Scientist: The target is PTS lactose/cellobiose transporter subunit IIA from Coriobacteriales: MAGQLGDKPLTEQEVTELCYQIISSVGTAKSLYIDSISKAQNYHFDEAQQLVKEGDEAFIKGRNAHLQLLAHNAKGQNIPINLLLIHAEDQLSDTETVRTLADKFIDVYRRLHQMEV

The starting nanobody, numbered sequentially along the chain, is: QVQLVESGGGLVQAGGSLKVSCAASGRISRIFSSAWFRQAPGKEREFVSGIAEDGITVYADSVKGRFTISRDNTKNTVSLQMDSLKPEDTAVYYCAAEALVERSSGRLVVGDYWGQGTQVTVSS

Folding the sequences together gives this model.
Amino acid sequence: MAGQLGDKPLTEQEVTELCYQIISSVGTAKSLYIDSISKAQNYHFDEAQQLVKEGDEAFIKGRNAHLQLLAHNAKGQNIPINLLLIHAEDQLSDTETVRTLADKFIDVYRRLHQMEV
Amino acid sequence: QVQLVESGGGLVQAGGSLKVSCAASGRISRIFSSAWFRQAPGKEREFVSGIAEDGITVYADSVKGRFTISRDNTKNTVSLQMDSLKPEDTAVYYCAAEALVERSSGRLVVGDYWGQGTQVTVSS
């Protein structure tokens, strides 16, 4: 969707909607990454990988919404810092960390499964 | 098939209250977020309120303090309590959700789902 935001400033409504999209989409991703660890804990590795894939797709939506805010700020639009935006940034960072840990936990459970056979 | 069905719309006098609800049905494993949008005649659809899985709620400035979003996870229902209604709140209200659903193949997939809308009319 090249140029969907164009050169016009974001409205207050659009900023609010982008913040909601970030919070909801990265929250979805985080939940899927956590669920993937639970599937790997029970040695359901195909399901774990599918959940990571769905999490990555949800995370991309949140990152795209965040990129739109960053792009407009870089073009000189003053986007006010508020608690909603701060929460969105916190959830992005948390989800990046959880994604990294999900890979490591899945690897640990794969090694444990191999040792039990 | 995932379906979102809104209910509770109607005609109400300015200053009054109304509650709209959205029930989700189908092969839903998990609902991650829910939101309300509205569209008045001749206007673009606009975000009204959302609730994320972590419990944070978001409101458009035009409704903040007057509207309250809530969710009942045991019934897969999201509701919008609308108080101090104004004629400018007149619109079709749509619910939306992001959910993990089971396809006919058995595969779990995240999708975005919308209801068909419920009319809210606020008379002066």
């Amino acid at each position: 969707m090249a140029g969907q935001l164009g050169d016009k400033p974001l409205t207050e409504q659009e900023v609010t909607e982008l913040c909601y999209q970030i919070i909801s989409s990265v929250g979805t991703a985080k939940s899927l990454y956590i669920d993937s660890i639970s599937k790997a804990q029970n040695y359901h590795f195909d399901e774990a990988q599918q959940l990571v894939k769905e999490g990555d797709e949800a995370f991309i939506k949140g990152r795209n919404a965040h990129l739109q805010l960053l792009a407009h700020n870089a073009k000189g639009q003053n986007i006010p810092i508020n608690l909603l935006l701060i929460h969105a940034e916190d959830q992005l960072s948390d989800t990046e960390t959880v994604r990294t840990l999900a890979d490591k936990f899945i690897d640990v459970y794969r090694r444990l499964h191999q040792m039990e056979v | 098939q995932v379906q979102l069905v809104e209910s509770g719309g109607g005609l109400v006098q300015a200053g009054g209250s109304l509650k709209v609800s959205c029930a989700a049905s189908g092969r839903i494993s998990r609902i991650f977020s829910s939101a309300w949008f509205r569209q008045a005649p001749g206007k673009e659809r606009e975000f009204v309120s959302g609730i994320a899985e972590d419990g944070i709620t978001v409101y458009a400035d035009s409704v903040k303090g007057r509207f309250t979003i809530s969710r009942d996870n045991t019934k897969n229902t999201v509701s919008l309590q609308m108080d101090s209604l104004k004629p400018e709140d007149t619109a079709v209200y749509y619910c939306a959700a992001e959910a993990l659903v089971e396809r006919s193949s058995g595969r779990l997939v995240v999708g975005d789902y919308w209801g068909q809308g419920t009319q809210v009319t606020v008379s002066s």

Colleague: Every structure and every effect on binding here comes from computation, not measurement.

Scientist: What happens with the nanobody substitutions R30H, S34M, G50F and I56Y?

Colleague: The variant is a far poorer predicted binder, with no reliable placement on the target. In the parent's CDR1, R30 forms a salt bridge with target D35, and S34 has a backbone hydrogen bond to target Y20. In CDR2, G50 grazes Y20 and I56 rests against target H87. Lost charge or added bulk could be responsible.

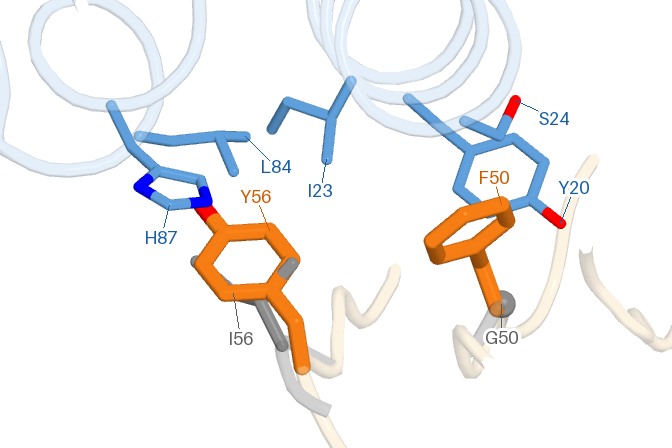
I56Y and G50F overlaid on the parent's pose near target Y20 and H87, with old side chains gray, new ones orange and target residues blue. Throughout, dashed lines are the polar contacts of just the one model drawn; the text goes by what most predictions agree on, which may be fewer bonds.

Scientist: How about S33Y in CDR1, with A52V, D54G and V58I in CDR2?

Colleague: The modelled interaction gets much weaker, and the pose becomes uncertain. S33 and A52 sit at the edge of target S24, where larger residues may not fit. Glycine also cannot reproduce D54's side-chain hydrogen bonding, previously directed at target H87.

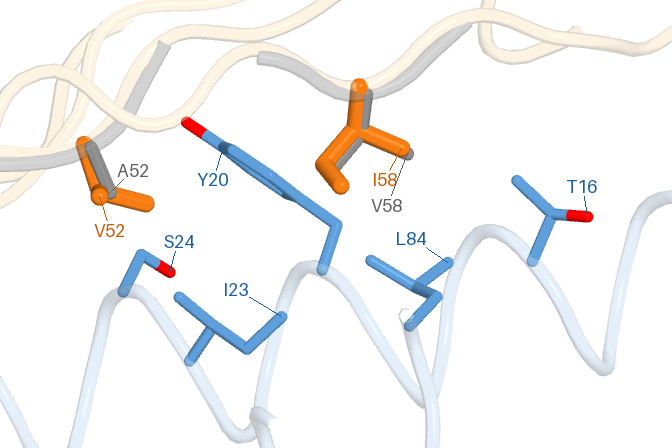
A52V and V58I overlaid on the parent's pose near target Y20, S24 and L84.

Scientist: And G50M with V110N in CDR3?

Colleague: That pair is predicted to be strongly deleterious, leaving no dependable pose. V110's hydrogen bond to target E54 uses backbone, which asparagine retains, so crowding by methionine near target Y20 is a plausible cause.

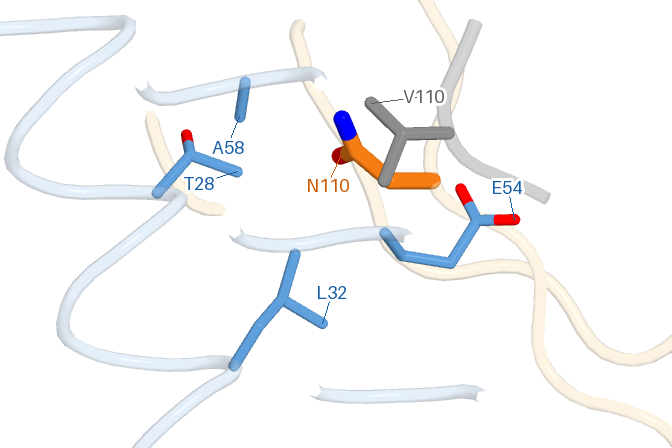
V110N near target T28, L32 and E54.

Scientist: What do R30Y, I56L and CDR3's L108K do?

Colleague: Predicted binding falls sharply, and the placement is unresolved. Tyrosine cannot replace R30's salt bridge to target D35, while leucine reshapes the side chain facing H87. L108 only brushes target Q50 and E54, giving less obvious contact to lose.

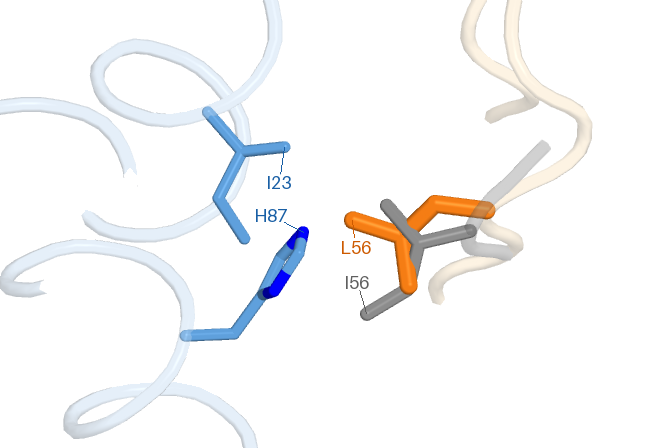
I56L overlaid on the parent's pose beside target I23 and H87.

Scientist: What about S33R with I56Y?

Colleague: This is a much poorer predicted binder, without a trustworthy pose. A long, charged arginine may be hard to accommodate where serine skims target Y20 and S24, though tyrosine facing H87 could contribute.

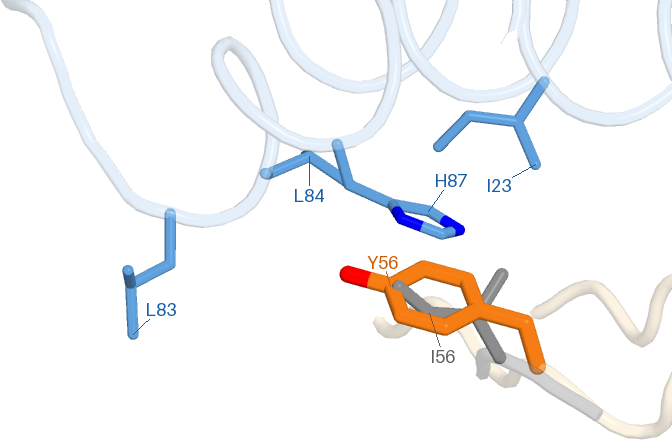
I56Y near target I23, L84 and H87.

Scientist: And G50M with R107T in CDR3?

Colleague: The modelled interaction weakens greatly, and no clear pose emerges. The parent's R107 hydrogen-bonds to target Q50, which threonine may be too short to reach. Still, every enlargement of G50 so far accompanies a large loss, suggesting limited room.

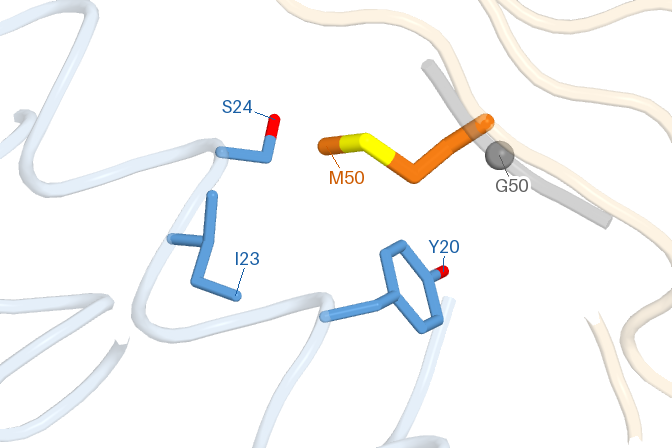
G50M near target Y20, I23 and S24.

Scientist: How do E53W in CDR2 and R107E fare?

Colleague: Together they are predicted to be beneficial, and this variant becomes the parent. Tryptophan trades a hydrogen bond to target S31 for packing against G27 and K30. Glutamate keeps the bond to target Q50 while removing a positive charge near target K53, probably easing repulsion. Either could drive the gain.

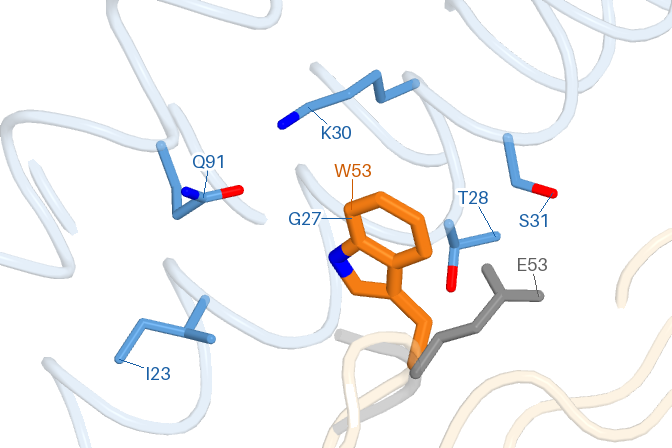
E53W near target G27, K30 and S31.

Scientist: What of I51A and Y59G in CDR2, with L100P and E107A in CDR3?

Colleague: The effect is predicted to be severely deleterious, with no credible pose. The parent's L100 lies against target L32 and E107 bonds to Q50. I51 and Y59 hardly reach the target, but trimming them and adding proline may disturb the nanobody's own structure.

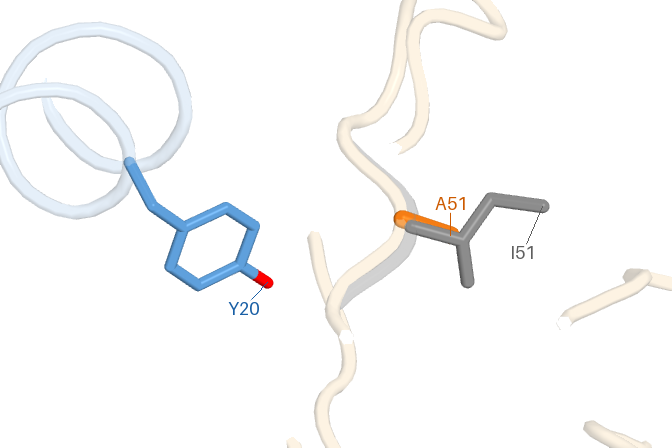
I51A beside target Y20.

Scientist: And F32I in CDR1 with Y59D?

Colleague: The modelled interaction gets weaker. Phenylalanine spans target T28, S31 and L32, whereas isoleucine reaches only T28, suggesting this patch suits a broad ring. Position 59 remains marginal, and the nanobody's E98 loses its salt bridge to target K61.

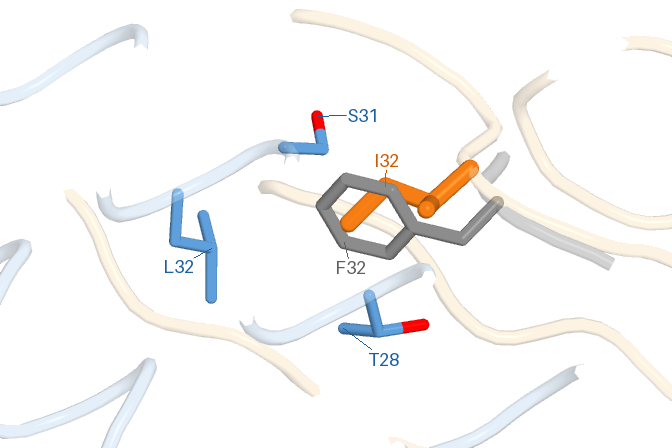
F32I near target T28, S31 and L32.

Scientist: What happens with A35F in CDR1 and G50V?

Colleague: They make a far poorer predicted binder. Both new side chains press on target Y20, yet S34 loses its backbone hydrogen bond to that tyrosine, and framework F47 loses its own to target Q13. The bulk seems to prop the surfaces apart.

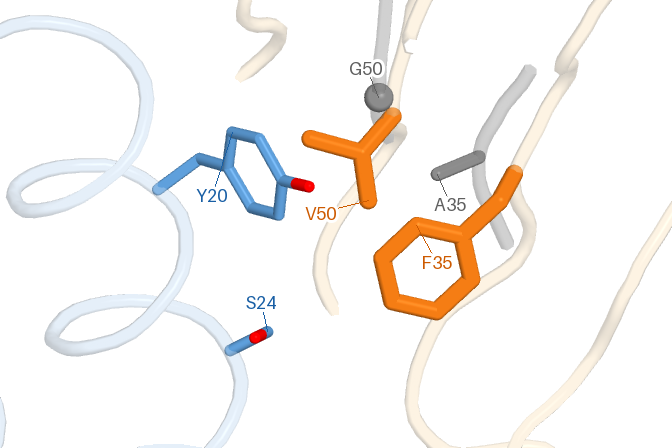
A35F and G50V near target Y20 and S24.

Scientist: How about W53E, V58I and CDR3's E98K?

Colleague: The modelled interaction gets stronger, so all three carry forward. E53 restores the bond to target S31, and I58 covers Y20 and L84 as valine does. K98 gives up glutamate's hydrogen bond to T28 and salt bridge to K61, but lies along S24, S25 and T28. The nanobody's S33 also gains a bond to S24. Better packing may outweigh the like charge near K61.

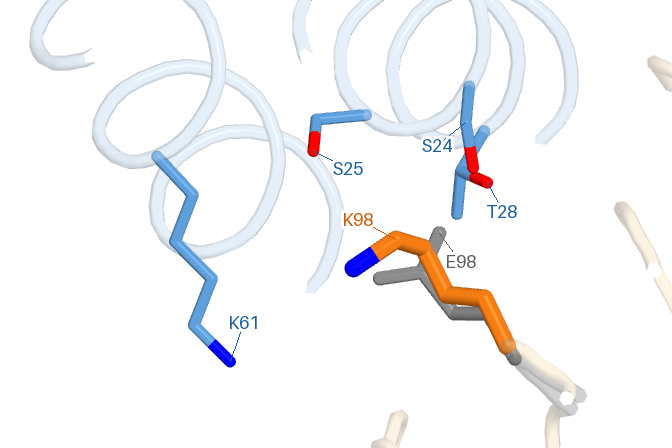
E98K near target S24, S25, T28 and K61.

Scientist: What about I56F, with L100R, L108Y and G111R in CDR3?

Colleague: This is a better predicted binder and the new parent. F56 keeps contact with target H87 and adds hydrophobic I23. R100 exchanges packing on L32 for a salt bridge to target E54. Those gains plausibly offset hydrogen bonds lost at nanobody positions 54, 108 and 110. Y108 only grazes E54, and R111 has no consistent partner.

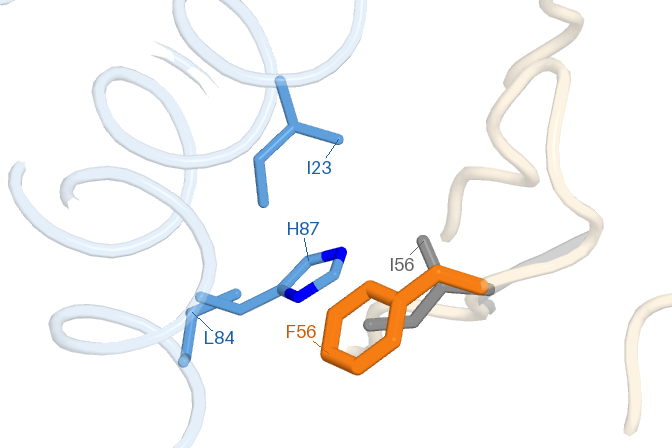
I56F near target I23, L84 and H87.

Scientist: And S34L, A35P, D54N and K98R?

Colleague: The combination is predicted to be deleterious. L34 loses the backbone bond to target Y20, and neighbouring S33 loses its bonds to Y20 and S24, perhaps because leucine or proline distorts CDR1. P35 still meets Y20, while N54 makes no lasting contact. R98 bonds to target S25 but leaves S24 and sits near positive K61.

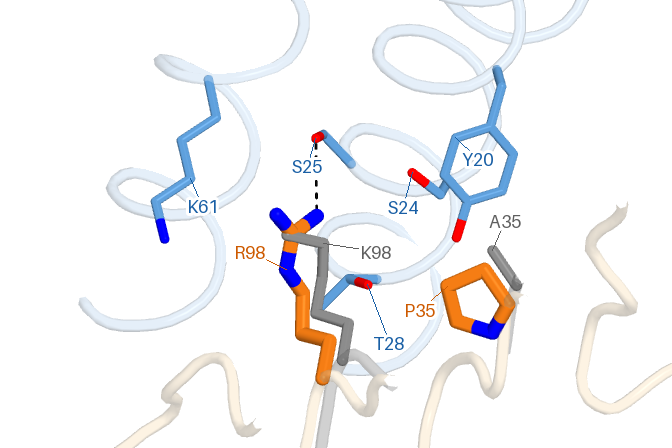
K98R and A35P near target Y20, S24, S25 and K61.

Scientist: What do S33G, F56W and I58Y give?

Colleague: A poorer predicted binder. Glycine removes the serine hydroxyl and the bonds to target Y20 and S24. W56 swaps I23 for L84, and Y58 picks up I23, but F47 loses its hold on target Q13 and E17. The larger rings apparently do not compensate.

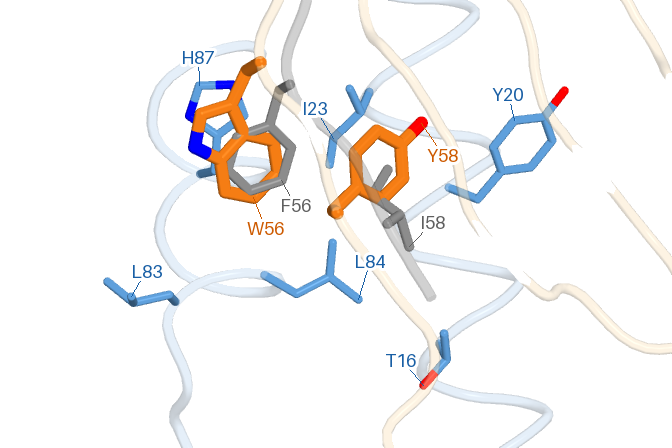
I58Y and F56W near target Y20, I23, L84 and H87.

Scientist: How does F32N with G50L fare?

Colleague: The modelled interaction becomes far weaker, with no convincing pose. Small, polar asparagine is a poor substitute for the ring covering target T28, S31 and L32, and leucine probably crowds Y20.

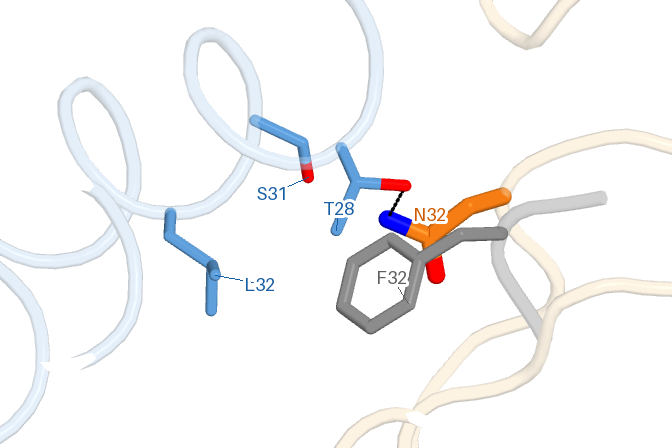
F32N near target T28, S31 and L32.

Scientist: And A35I with R100V?

Colleague: They are predicted to be highly deleterious. Valine forfeits the salt bridge to target E54. I35 still touches target Y20, but S33 and F47 lose their contacts with it, again suggesting that extra bulk here displaces neighbours.

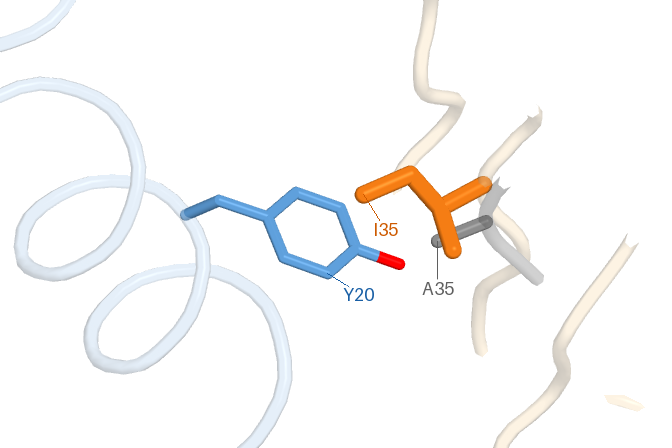
A35I beside target Y20.

Scientist: What about A35P, F56Y, R100N and CDR3's D112N?

Colleague: This variant is a much poorer predicted binder, and its pose shifts. N100 loses the E54 salt bridge, and N112 loses a faint contact with target K61. P35 and Y56 keep their positions' partners, but S33 and K98 no longer pack against target S24. The missing charge or a proline-altered CDR1 could explain it.

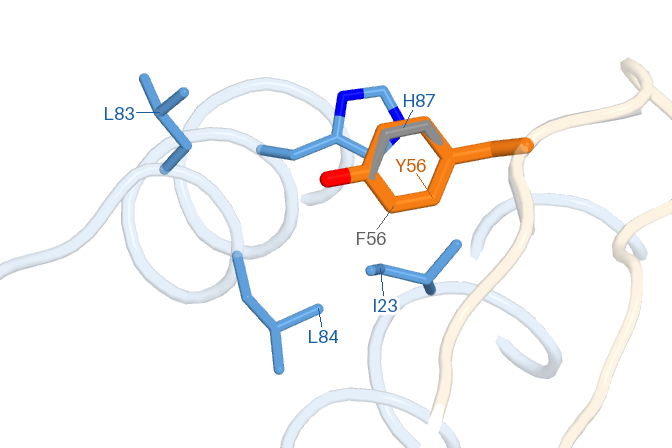
F56Y near target I23, L84 and H87.

Scientist: And F32I with S34Y?

Colleague: Predicted binding drops steeply, and no pose is well supported. Isoleucine offers less surface to target T28, S31 and L32. The earlier F32I variant keeps its pose, so bulky tyrosine beside target Y20 may add to the damage.

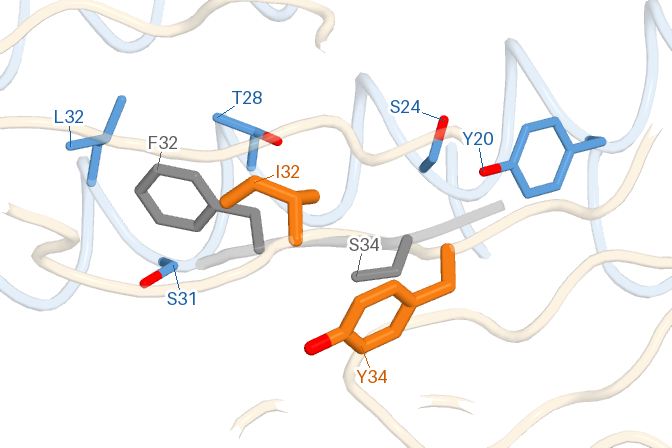
F32I and S34Y near target Y20, T28 and L32.

Scientist: Which design comes out best overall?

Colleague: The one carrying I56F, V58I, E98K, L100R, R107E, L108Y and G111R. It is a far better predicted binder than the start, with a confidently modelled interface: QVQLVESGGGLVQAGGSLKVSCAASGRISRIFSSAWFRQAPGKEREFVSGIAEDGFTIYADSVKGRFTISRDNTKNTVSLQMDSLKPEDTAVYYCAAKARVERSSGEYVVRDYWGQGTQVTVSS

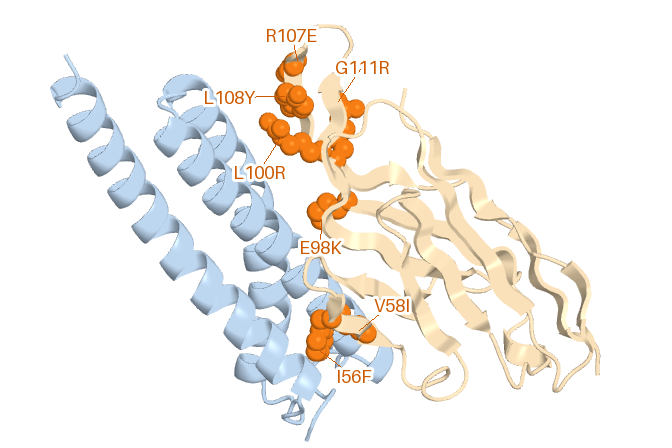
The final complex, with the target pale blue, the nanobody pale orange and side chains differing from the start as orange spheres.

Scientist: What does this target want from a binder?

Colleague: The predictions favor a close fit around target Y20, using small nanobody residues: S33 and S34 for hydrogen bonds, with A35 and G50 leaving room. Hydrophobic side chains cover the surrounding helices: F32 on target T28, S31 and L32, F47 on T16, E17 and Y20, F56 on I23 and H87, and I58 on Y20 and L84. The nanobody's K98 lies along target S24 and T28, while R30 and R100 pair with the target's acidic D35 and E54.

The predictions argue against bulk at nanobody positions 33 to 35 and 50, proline at 35, removing the ring at 32, and giving up either salt bridge. Because substitutions always come in groups, each of these preferences is an inference.